# Designing a minibinder against TraW

The target was the conjugative transfer protein TraW from *Vibrio coralliirubri*, possibly one domain of it: MLVFFDARDARQRRFASEYQNAKPIKWVLTGGSPNQMATLLKARMYFAQQGFLTEKLNITHVPAIAYQEGTRWRIDEVNVSGLLPLAREP

The starting design was a 90-residue minibinder: GFNFFDSGSKRGTEIYLLSKNLKIARKIEKEAEKVVEELGYEAAVEKLKSEFEVVEIKKEDGEYEVEIKVNNIYVDVIMLGNIVIVLVEA

A model of the two together, with the target as the first chain:
């Protein structure tokens, strides 16, 4: 499964730091520092191609969770406005 | 567009290498999409195996994942439905 998020956004960093799933997660950055997020999440960070979110997956907001449902992609967009921000690593 | 940190001499070198790798990934994405459309996923997997160093191949429930190594960077090619997703190690 793919989790798209913008690491420049403090609440999206909070979401990524707390999100767990039984299936392996591929973290896809739309912005922010890959080194800081790789350390925080103890995982490889990825980038995707330009225009990918809107043109291929019809993602209009991040964070977004993309996963397989049958033979198709399902996209769940996540509202982080209620989360406490996570400051960047000092 | 997809843009992130570009400050600092070390980060400047990383951004240049990332830009080069994303250009290669865009080429892979376009070529794989054409092969998938014309010949299907198995042919696209075989083309990737003939052109690149393949580290891992996974097939589950109609999803194909091919991890290749290009210039010491991992690139994941994910194929499901009519969509090809190319992710580049950040």
């Amino acid at each position: 499964m793919l989790v798209f998020f913008d690491a420049r956004d403090a609440r999206q960093r909070r979401f990524a730091s707390e999100y767990q799933n039984a299936k392996p997660i591929k973290w896809v950055l739309t912005g922010g520092s890959p080194n800081q997020m790789a350390t925080l999440l103890k995982a490889r960070m990825y980038f995707a191609q330009q225009g990918f979110l809107t043109e291929k997956l019809n993602i209009t907001h991040v964070p977004a969770i993309a996963y397989q449902e049958g033979t198709r992609w399902r996209i769940d967009e996540v509202n982080v406005s209620g989360l406490l921000p996570l400051a960047r690593e000092p | 567009g997809f843009n992130f940190f570009d400050s600092g001499s070390k980060r400047g070198t990383e951004i240049y290498l990332l830009s080069k790798n994303l250009k290669i990934a865009r080429k892979i994405e376009k070529e794989a999409e054409k092969v998938v459309e014309e010949l299907g996923y198995e042919a696209a997997v075989e083309k990737l195996k003939s052109e690149f160093e393949v580290v891992e191949i996974k097939k589950e429930d109609g999803e194909y994942e091919v991890e290749i190594k290009v210039n010491n960077i991992y690139v994941d090619v994910i194929m499901l439905g009519n969509i090809v997703i190319v992710l580049v190690e950040a």

The site on TraW combined a hydrophobic patch (Leu2, Val28, Leu57, Trp73), a stretch of accessible backbone (Met45 to Phe47) and three basic residues (Lys26, Arg44, Lys56). The binder met it mainly with its first helix and strands 3 and 4.

All structures and binding outcomes were computed, and none was tested experimentally. Each variant was built on the current lead, initially the starting design, and its swaps were kept only if it became the new lead. Swaps always refer to binder residues.

## 1. Glu29Tyr and Leu87Met

Helix residue Glu29 formed a salt bridge with target Lys56, while Leu87, on strand 4, lay against target Lys26, Val28, Tyr46 and Ala48. Together, the swaps were a large predicted loss for binding. No reliable binding mode emerged, so contacts could not explain why.

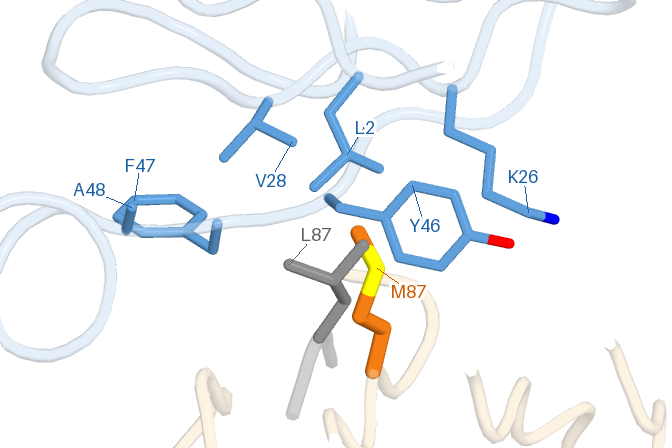
Leu87Met (old side chain gray, new orange) with target Lys26, Val28 and Tyr46 (blue). Dashes in these pictures mark polar contacts in a single prediction; the discussion ignores those that don't recur across predictions.

## 2. Phe2Trp and Leu87Phe

Loop residue Phe2 had no stable partner, and Leu87 adjoined target Lys26 and Tyr46. This binder was predicted to be much weaker than the current lead. Trp2 reached target Phe47, while Phe87 traded target Lys26 for Leu2 and Phe4. The ring may have fitted poorly despite its reach.

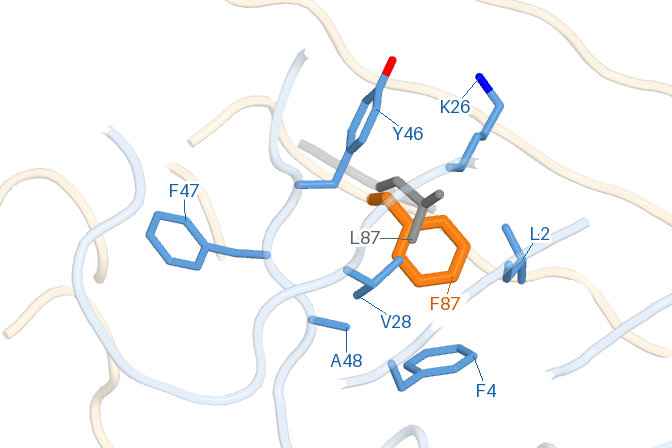
Leu87Phe with target Leu2, Phe4, Val28 and Tyr46.

## 3. Phe4Leu, Arg26Glu and Val84Ala

Phe4 lacked lasting contacts, Arg26 grazed target Gln49, and the Val84 backbone hydrogen-bonded to target Lys56. Modeled association was disfavored relative to the current lead. These contacts were unchanged, although binder Ile83 left target Leu57, and the cause remained unclear.

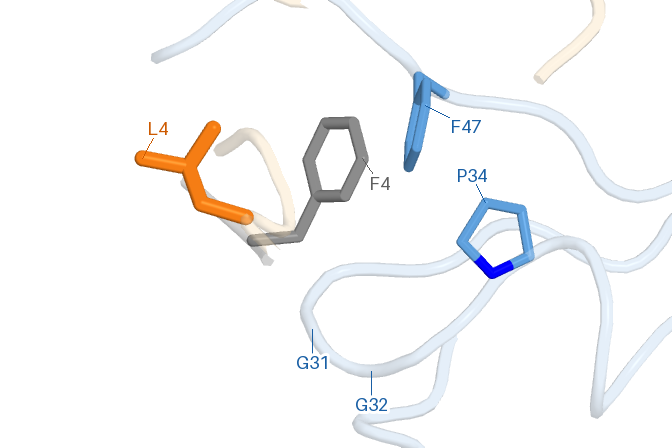
Phe4Leu with target Gly31, Gly32, Pro34 and Phe47.

## 4. Leu80Thr and Ala90Leu

Leu80, on strand 3, covered target Gln68, Thr71 and Trp73, while terminal Ala90 nestled against target Pro34 and Met45 to Phe47. With these swaps, the modeled complex was far weaker. Leu90 kept the same partners, but Thr80 lost target Thr71 and binder Ile78 lost target Trp73. Threonine was perhaps too short and polar here.

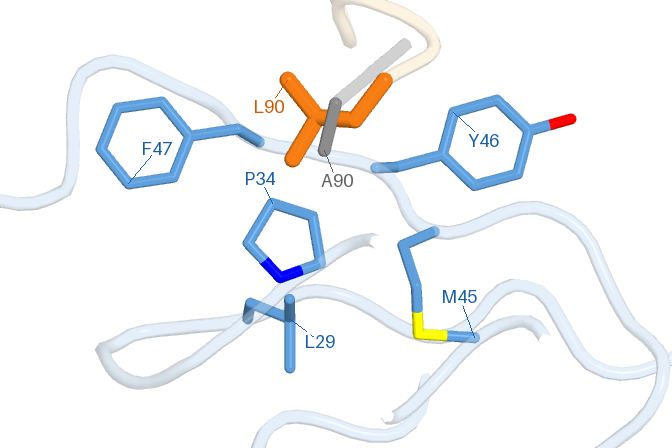
Ala90Leu with target Pro34, Met45, Tyr46 and Phe47.

## 5. Tyr74Asp, Gly81Ala and Leu87Val

Tyr74 rested on target Arg44, Gly81 brushed target Thr71, and Leu87 spanned target Lys26, Val28, Tyr46 and Ala48. Versus the current lead, this variant was expected to bind much more weakly. Asp74 paired with target Arg44 and Ala81 made only glancing contacts, while Val87 retained just target Tyr46. Valine probably underfilled the space.

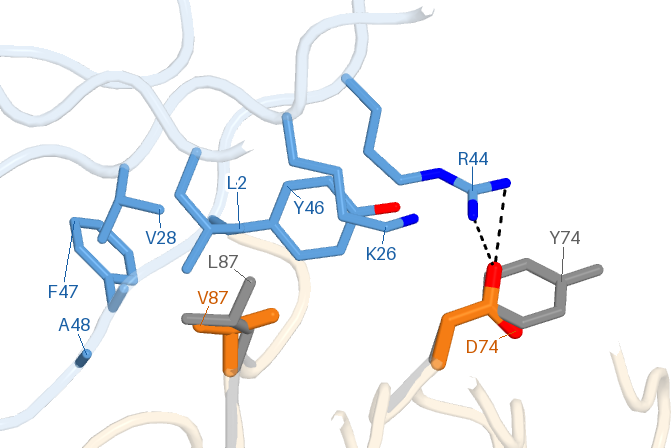
Leu87Val and Tyr74Asp with target Val28, Arg44 and Tyr46.

## 6. Arg26Met and Leu80Tyr

Arg26 skimmed target Gln49, and Leu80 lay on target Trp73 and its neighbors. Predicted binding trailed that of the current lead. Tyr80 added hydrogen bonds with target Gly70 and Trp73, but binder Asp61 lost its bond to target Gln68. Accommodating the ring may have disturbed nearby contacts.

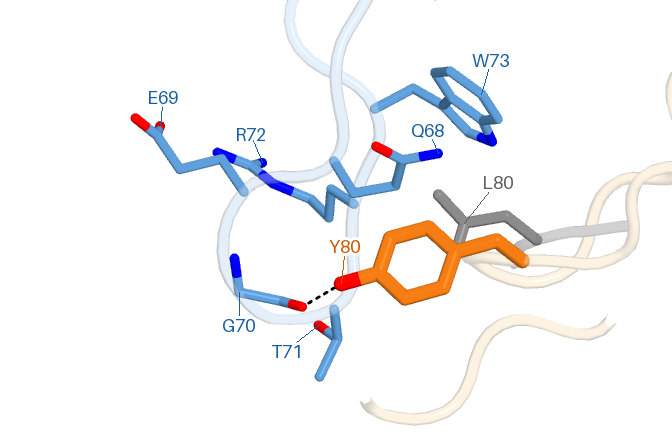
Leu80Tyr with target Gln68, Gly70 and Trp73.

## 7. Phe4Ala and Phe5Asp

In the N-terminal loop, Phe4 was unengaged and Phe5 grazed target Gly32 and Ser33. The swaps made little predicted difference to binding. Ala4 brushed target Arg8, Asp5 found no partner, and the binder shifted, exchanging some contacts. Neither phenylalanine appeared essential.

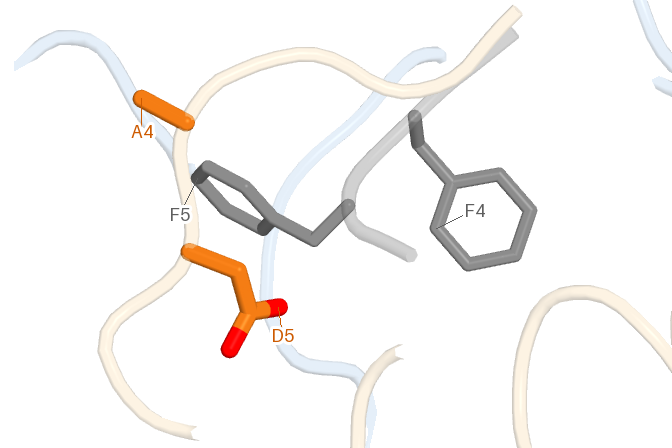
Phe5Asp and Phe4Ala, with the old binder superimposed on the new pose.

## 8. Glu33Asp, Leu80Val and Ile85Met

Glu33 paired with target Lys56, while Leu80 and Ile85 both touched target Trp73. This binder was computed to be far weaker than the current lead. Asp33 kept the salt bridge and Met85 added target Leu53, but Val80 lost target Thr71. The resemblance to Thr80 suggested that short, β-branched residues fitted poorly there.

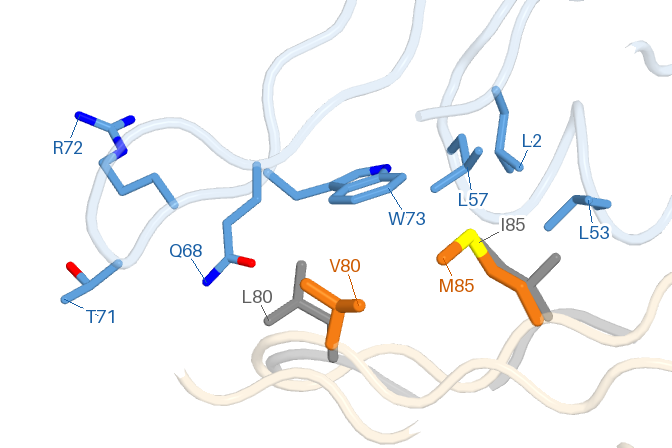
Ile85Met and Leu80Val with target Leu53, Thr71 and Trp73.

## 9. Leu22His, Leu87Tyr and Val88Asn

Leu22 touched target Gln49, Leu87 adjoined target Tyr46, and Val88 shared a backbone hydrogen bond with target Phe47. Predicted association was strongly disfavored relative to the current lead. The binder shifted, His22 reached target Phe52, and Tyr87 reached target Leu53. Binder Asp76 lost target Tyr46, possibly displaced by the extra bulk at position 87.

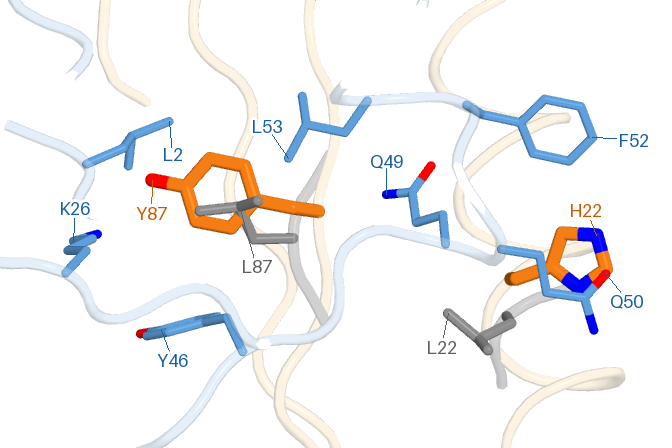
Leu87Tyr and Leu22His with target Tyr46, Phe52 and Leu53.

## 10. Gly1Gln, Tyr74Glu and Leu80Phe

Gly1 had no stable contact, Tyr74 met target Arg44, and Leu80 met target Trp73. With these swaps, the modeled complex was weaker. Glu74 paired with target Arg44 and Phe80 added target Arg72, but the binder moved. As with Tyr80, binder Asp61 lost target Gln68, again suggesting a cost of aromatic bulk.

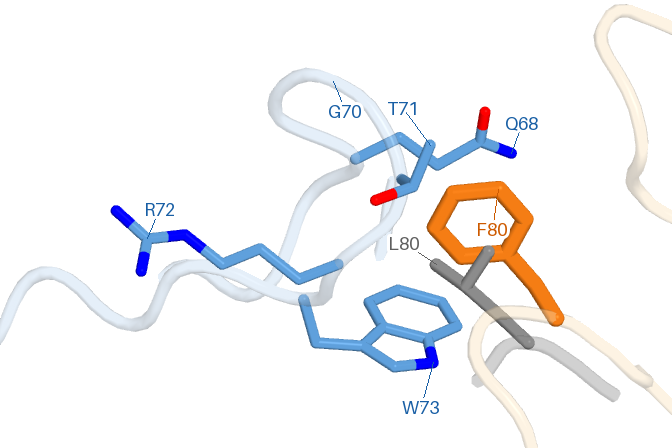
Leu80Phe with target Gln68, Arg72 and Trp73.

## 11. Phe4Asn, Phe5Tyr and Ile83Thr

Phe4 lacked a partner, Phe5 skimmed target Gly32 and Ser33, and Ile83 lay against target Leu57 and Trp73. This variant was predicted to be the stronger binder and became the current lead. Tyr5 settled on target Gly31, Thr83 retained only target Trp73, and the binder's Val86 backbone bonded to target Gln49. Better loop seating may have helped, although no swap was isolated.

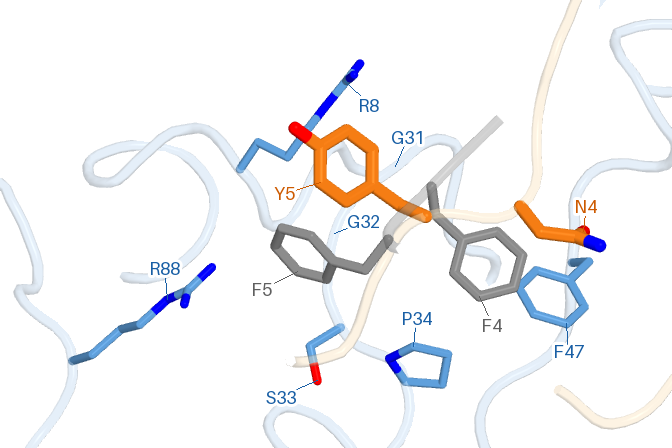
Phe5Tyr and Phe4Asn with target Gly31, Gly32 and Ser33.

## 12. Glu29Ser, Asp76Val and Leu87Gln

Glu29 and Asp76 formed salt bridges with target Lys56 and Lys26, respectively, and Leu87 touched target Lys26 and Tyr46. Predicted binding fell far behind that of the current lead. The binder could not be placed reliably, plausibly because two charges and a hydrophobic anchor disappeared together.

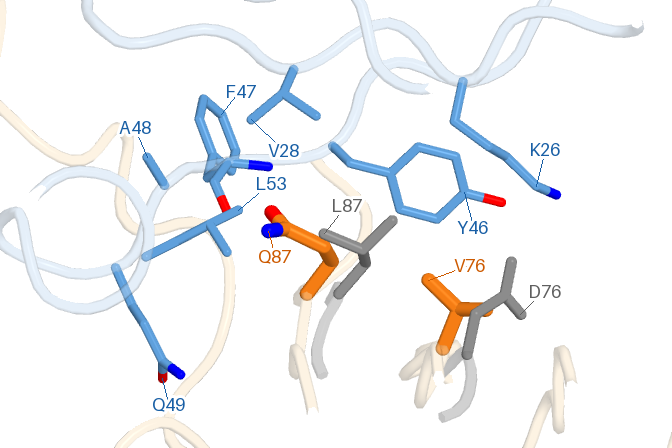
Leu87Gln and Asp76Val with target Lys26 and Tyr46.

## 13. Asp6Ser and Leu22Met

Loop residue Asp6 was unengaged, and helix residue Leu22 rested on target Gln49. The pair was essentially neutral for predicted binding. Ser6 remained free while Met22 also reached target Phe47, apparently to little benefit.

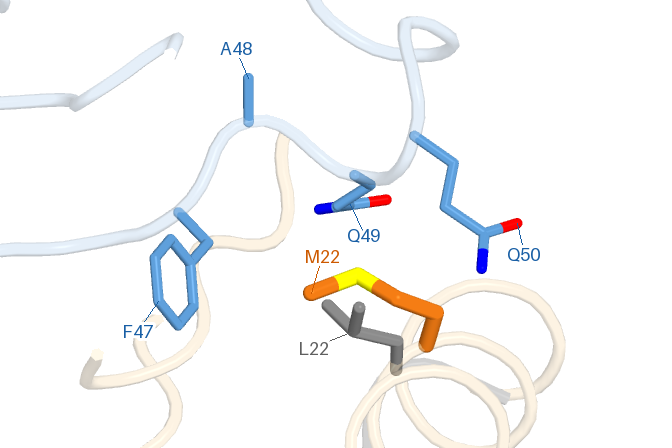
Leu22Met with target Phe47 and Gln49.

## 14. Phe2Tyr and Ser7Leu

Phe2 now lay against target Gln50, whereas Ser7 had no lasting partner. The resulting binder was predicted to be stronger than the current lead and replaced it. Tyr2 only grazed target Gln50, but Leu7 covered target Pro34 and Phe47, and binder Asn4 and Asp6 formed backbone hydrogen bonds with target Gly32. A hydrophobic anchor likely helped pin down the loop.

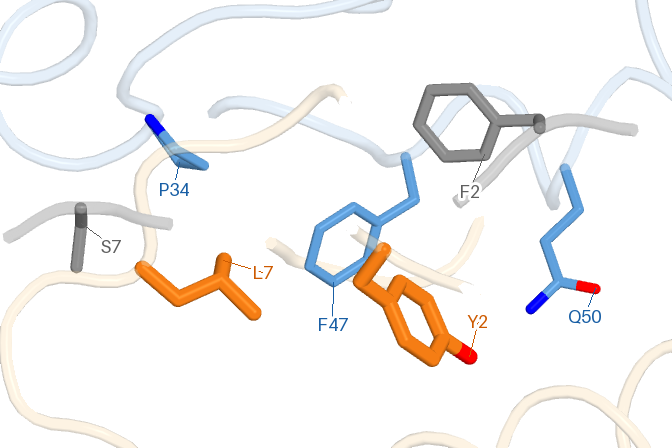
Phe2Tyr and Ser7Leu with target Pro34, Phe47 and Gln50, the old binder overlaid on the new pose.

## 15. Glu63Leu and Val88Ile

Glu63, on strand 2, brushed target Gln68 and Trp73, and the Val88 backbone bonded to target Phe47. Modeled association was on par with the current lead. Leu63 engaged its neighbors more closely and Ile88 pressed against target Phe47 and Gln49, but the added packing seemed to bring no net advantage.

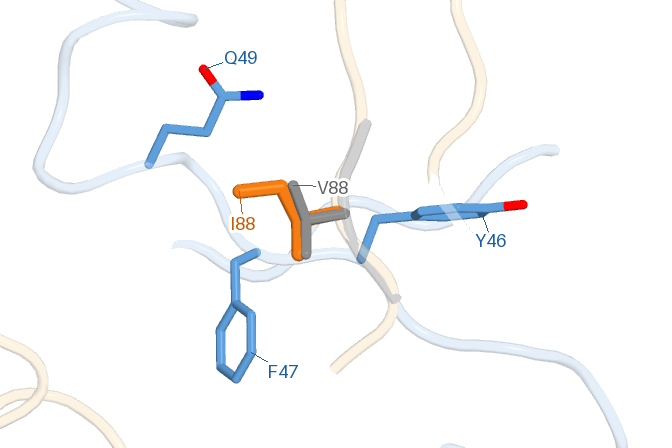
Val88Ile with target Tyr46, Phe47 and Gln49.

## 16. Asn3Leu, Val88Ile and Glu89Leu

Asn3 was unengaged, Val88 bonded to target Phe47, and Glu89 paired with target Arg44. With these swaps, the predicted complex was weaker. Leu89 touched target Arg44 and Tyr46 without a salt bridge, and binder Leu7 left target Phe47. Since variant 15 had tolerated Ile88, the missing charge was a plausible cause.

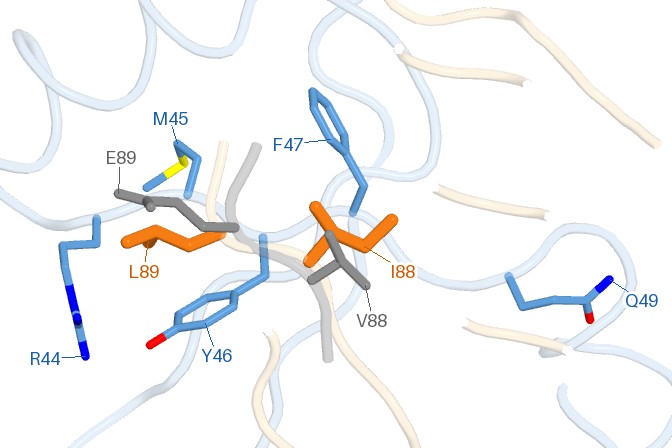
Glu89Leu and Val88Ile with target Arg44, Tyr46 and Phe47.

## 17. Asn4Asp, Asp6Ser and Glu33Lys

Asn4 bonded to target Thr30 and Gly32, Asp6 to target Gly32, and Glu33 paired with target Lys56. Versus the current lead, this was the weaker predicted binder. All those interactions vanished. Loop release and repulsion between Lys33 and target Lys56 may both have contributed.

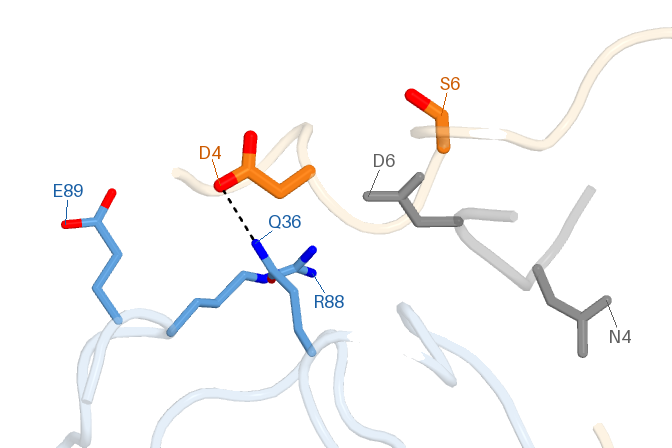
Asn4Asp and Asp6Ser with target Gln36, Arg88 and Glu89, the old binder overlaid on the new pose.

## 18. Leu18Trp, Leu22Tyr and Glu29Ile

These helix positions contacted target Phe47, Gln49 and Lys56, respectively. Computed binding lagged far behind that of the current lead. Trp18 added target Gln50, but Ile29 had no partner, and the shifted binder lost N-terminal hydrogen bonds. Crowding probably compounded the missing salt bridge.

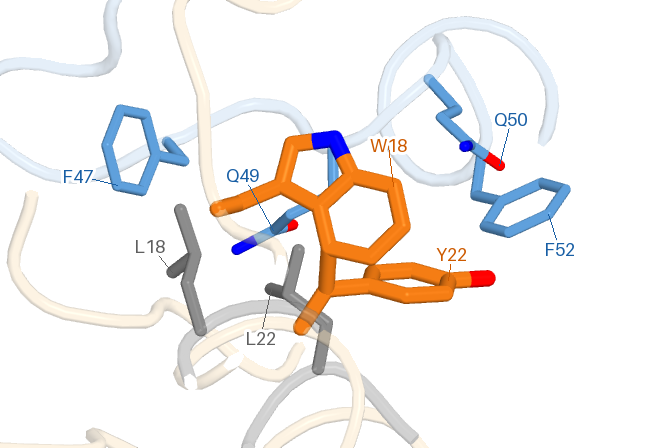
Leu22Tyr and Leu18Trp with target Phe47, Gln49 and Gln50.

## 19. Leu7Met, Glu67Arg and Asp76Tyr

Leu7 covered target Pro34 and Phe47, Glu67 paired with target Arg44, and Asp76 engaged target Lys26, Arg44 and Tyr46. The swaps were a predicted loss for binding. Met7 kept its partners, but Arg67 disengaged and Tyr76 merely rested on target Tyr46. Removing acids from this basic surface was the likely cause.

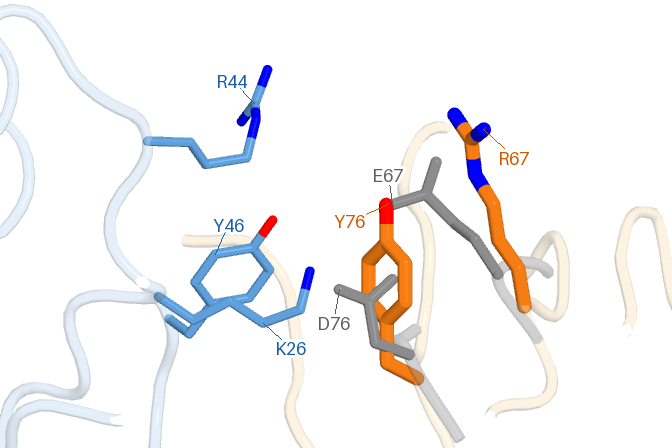
Asp76Tyr and Glu67Arg with target Lys26, Arg44 and Tyr46.

## What TraW wants from a binder

The best design was variant 14, carrying Phe2Tyr, Phe4Asn, Phe5Tyr, Ser7Leu and Ile83Thr. It had a confidently modeled interface and was predicted to bind far better than the start.

Its sequence was: GYNNYDLGSKRGTEIYLLSKNLKIARKIEKEAEKVVEELGYEAAVEKLKSEFEVVEIKKEDGEYEVEIKVNNIYVDVIMLGNTVIVLVEA

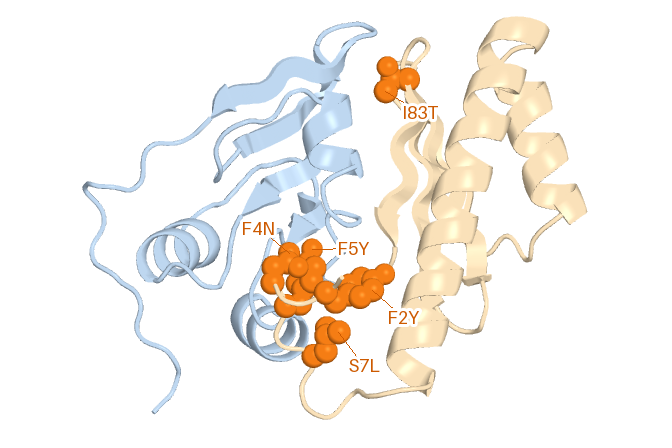
The final complex, with the target pale blue, the binder pale orange and side chains that differ from the start as orange spheres.

Because swaps always came in groups, preferences at single positions remained inferences. The predictions favored leucine at binder positions 80 and 87, facing target Trp73 and Tyr46, respectively. Every variant replacing either fared worse, whether with a shorter, aromatic or polar residue. They also favored acids at binder positions 29 and 33 opposite target Lys56, and at 67, 76 and 89 around target Lys26 and Arg44.

Both predicted gains accompanied closer engagement of the binder's N-terminal loop, with Asn4 hydrogen-bonding, Tyr5 lying along target Leu29 to Gly31, and hydrophobic Leu7 covering target Pro34 and Phe47. The models argued against loosening this loop, removing the acids, or adding bulk to positions that were already well packed.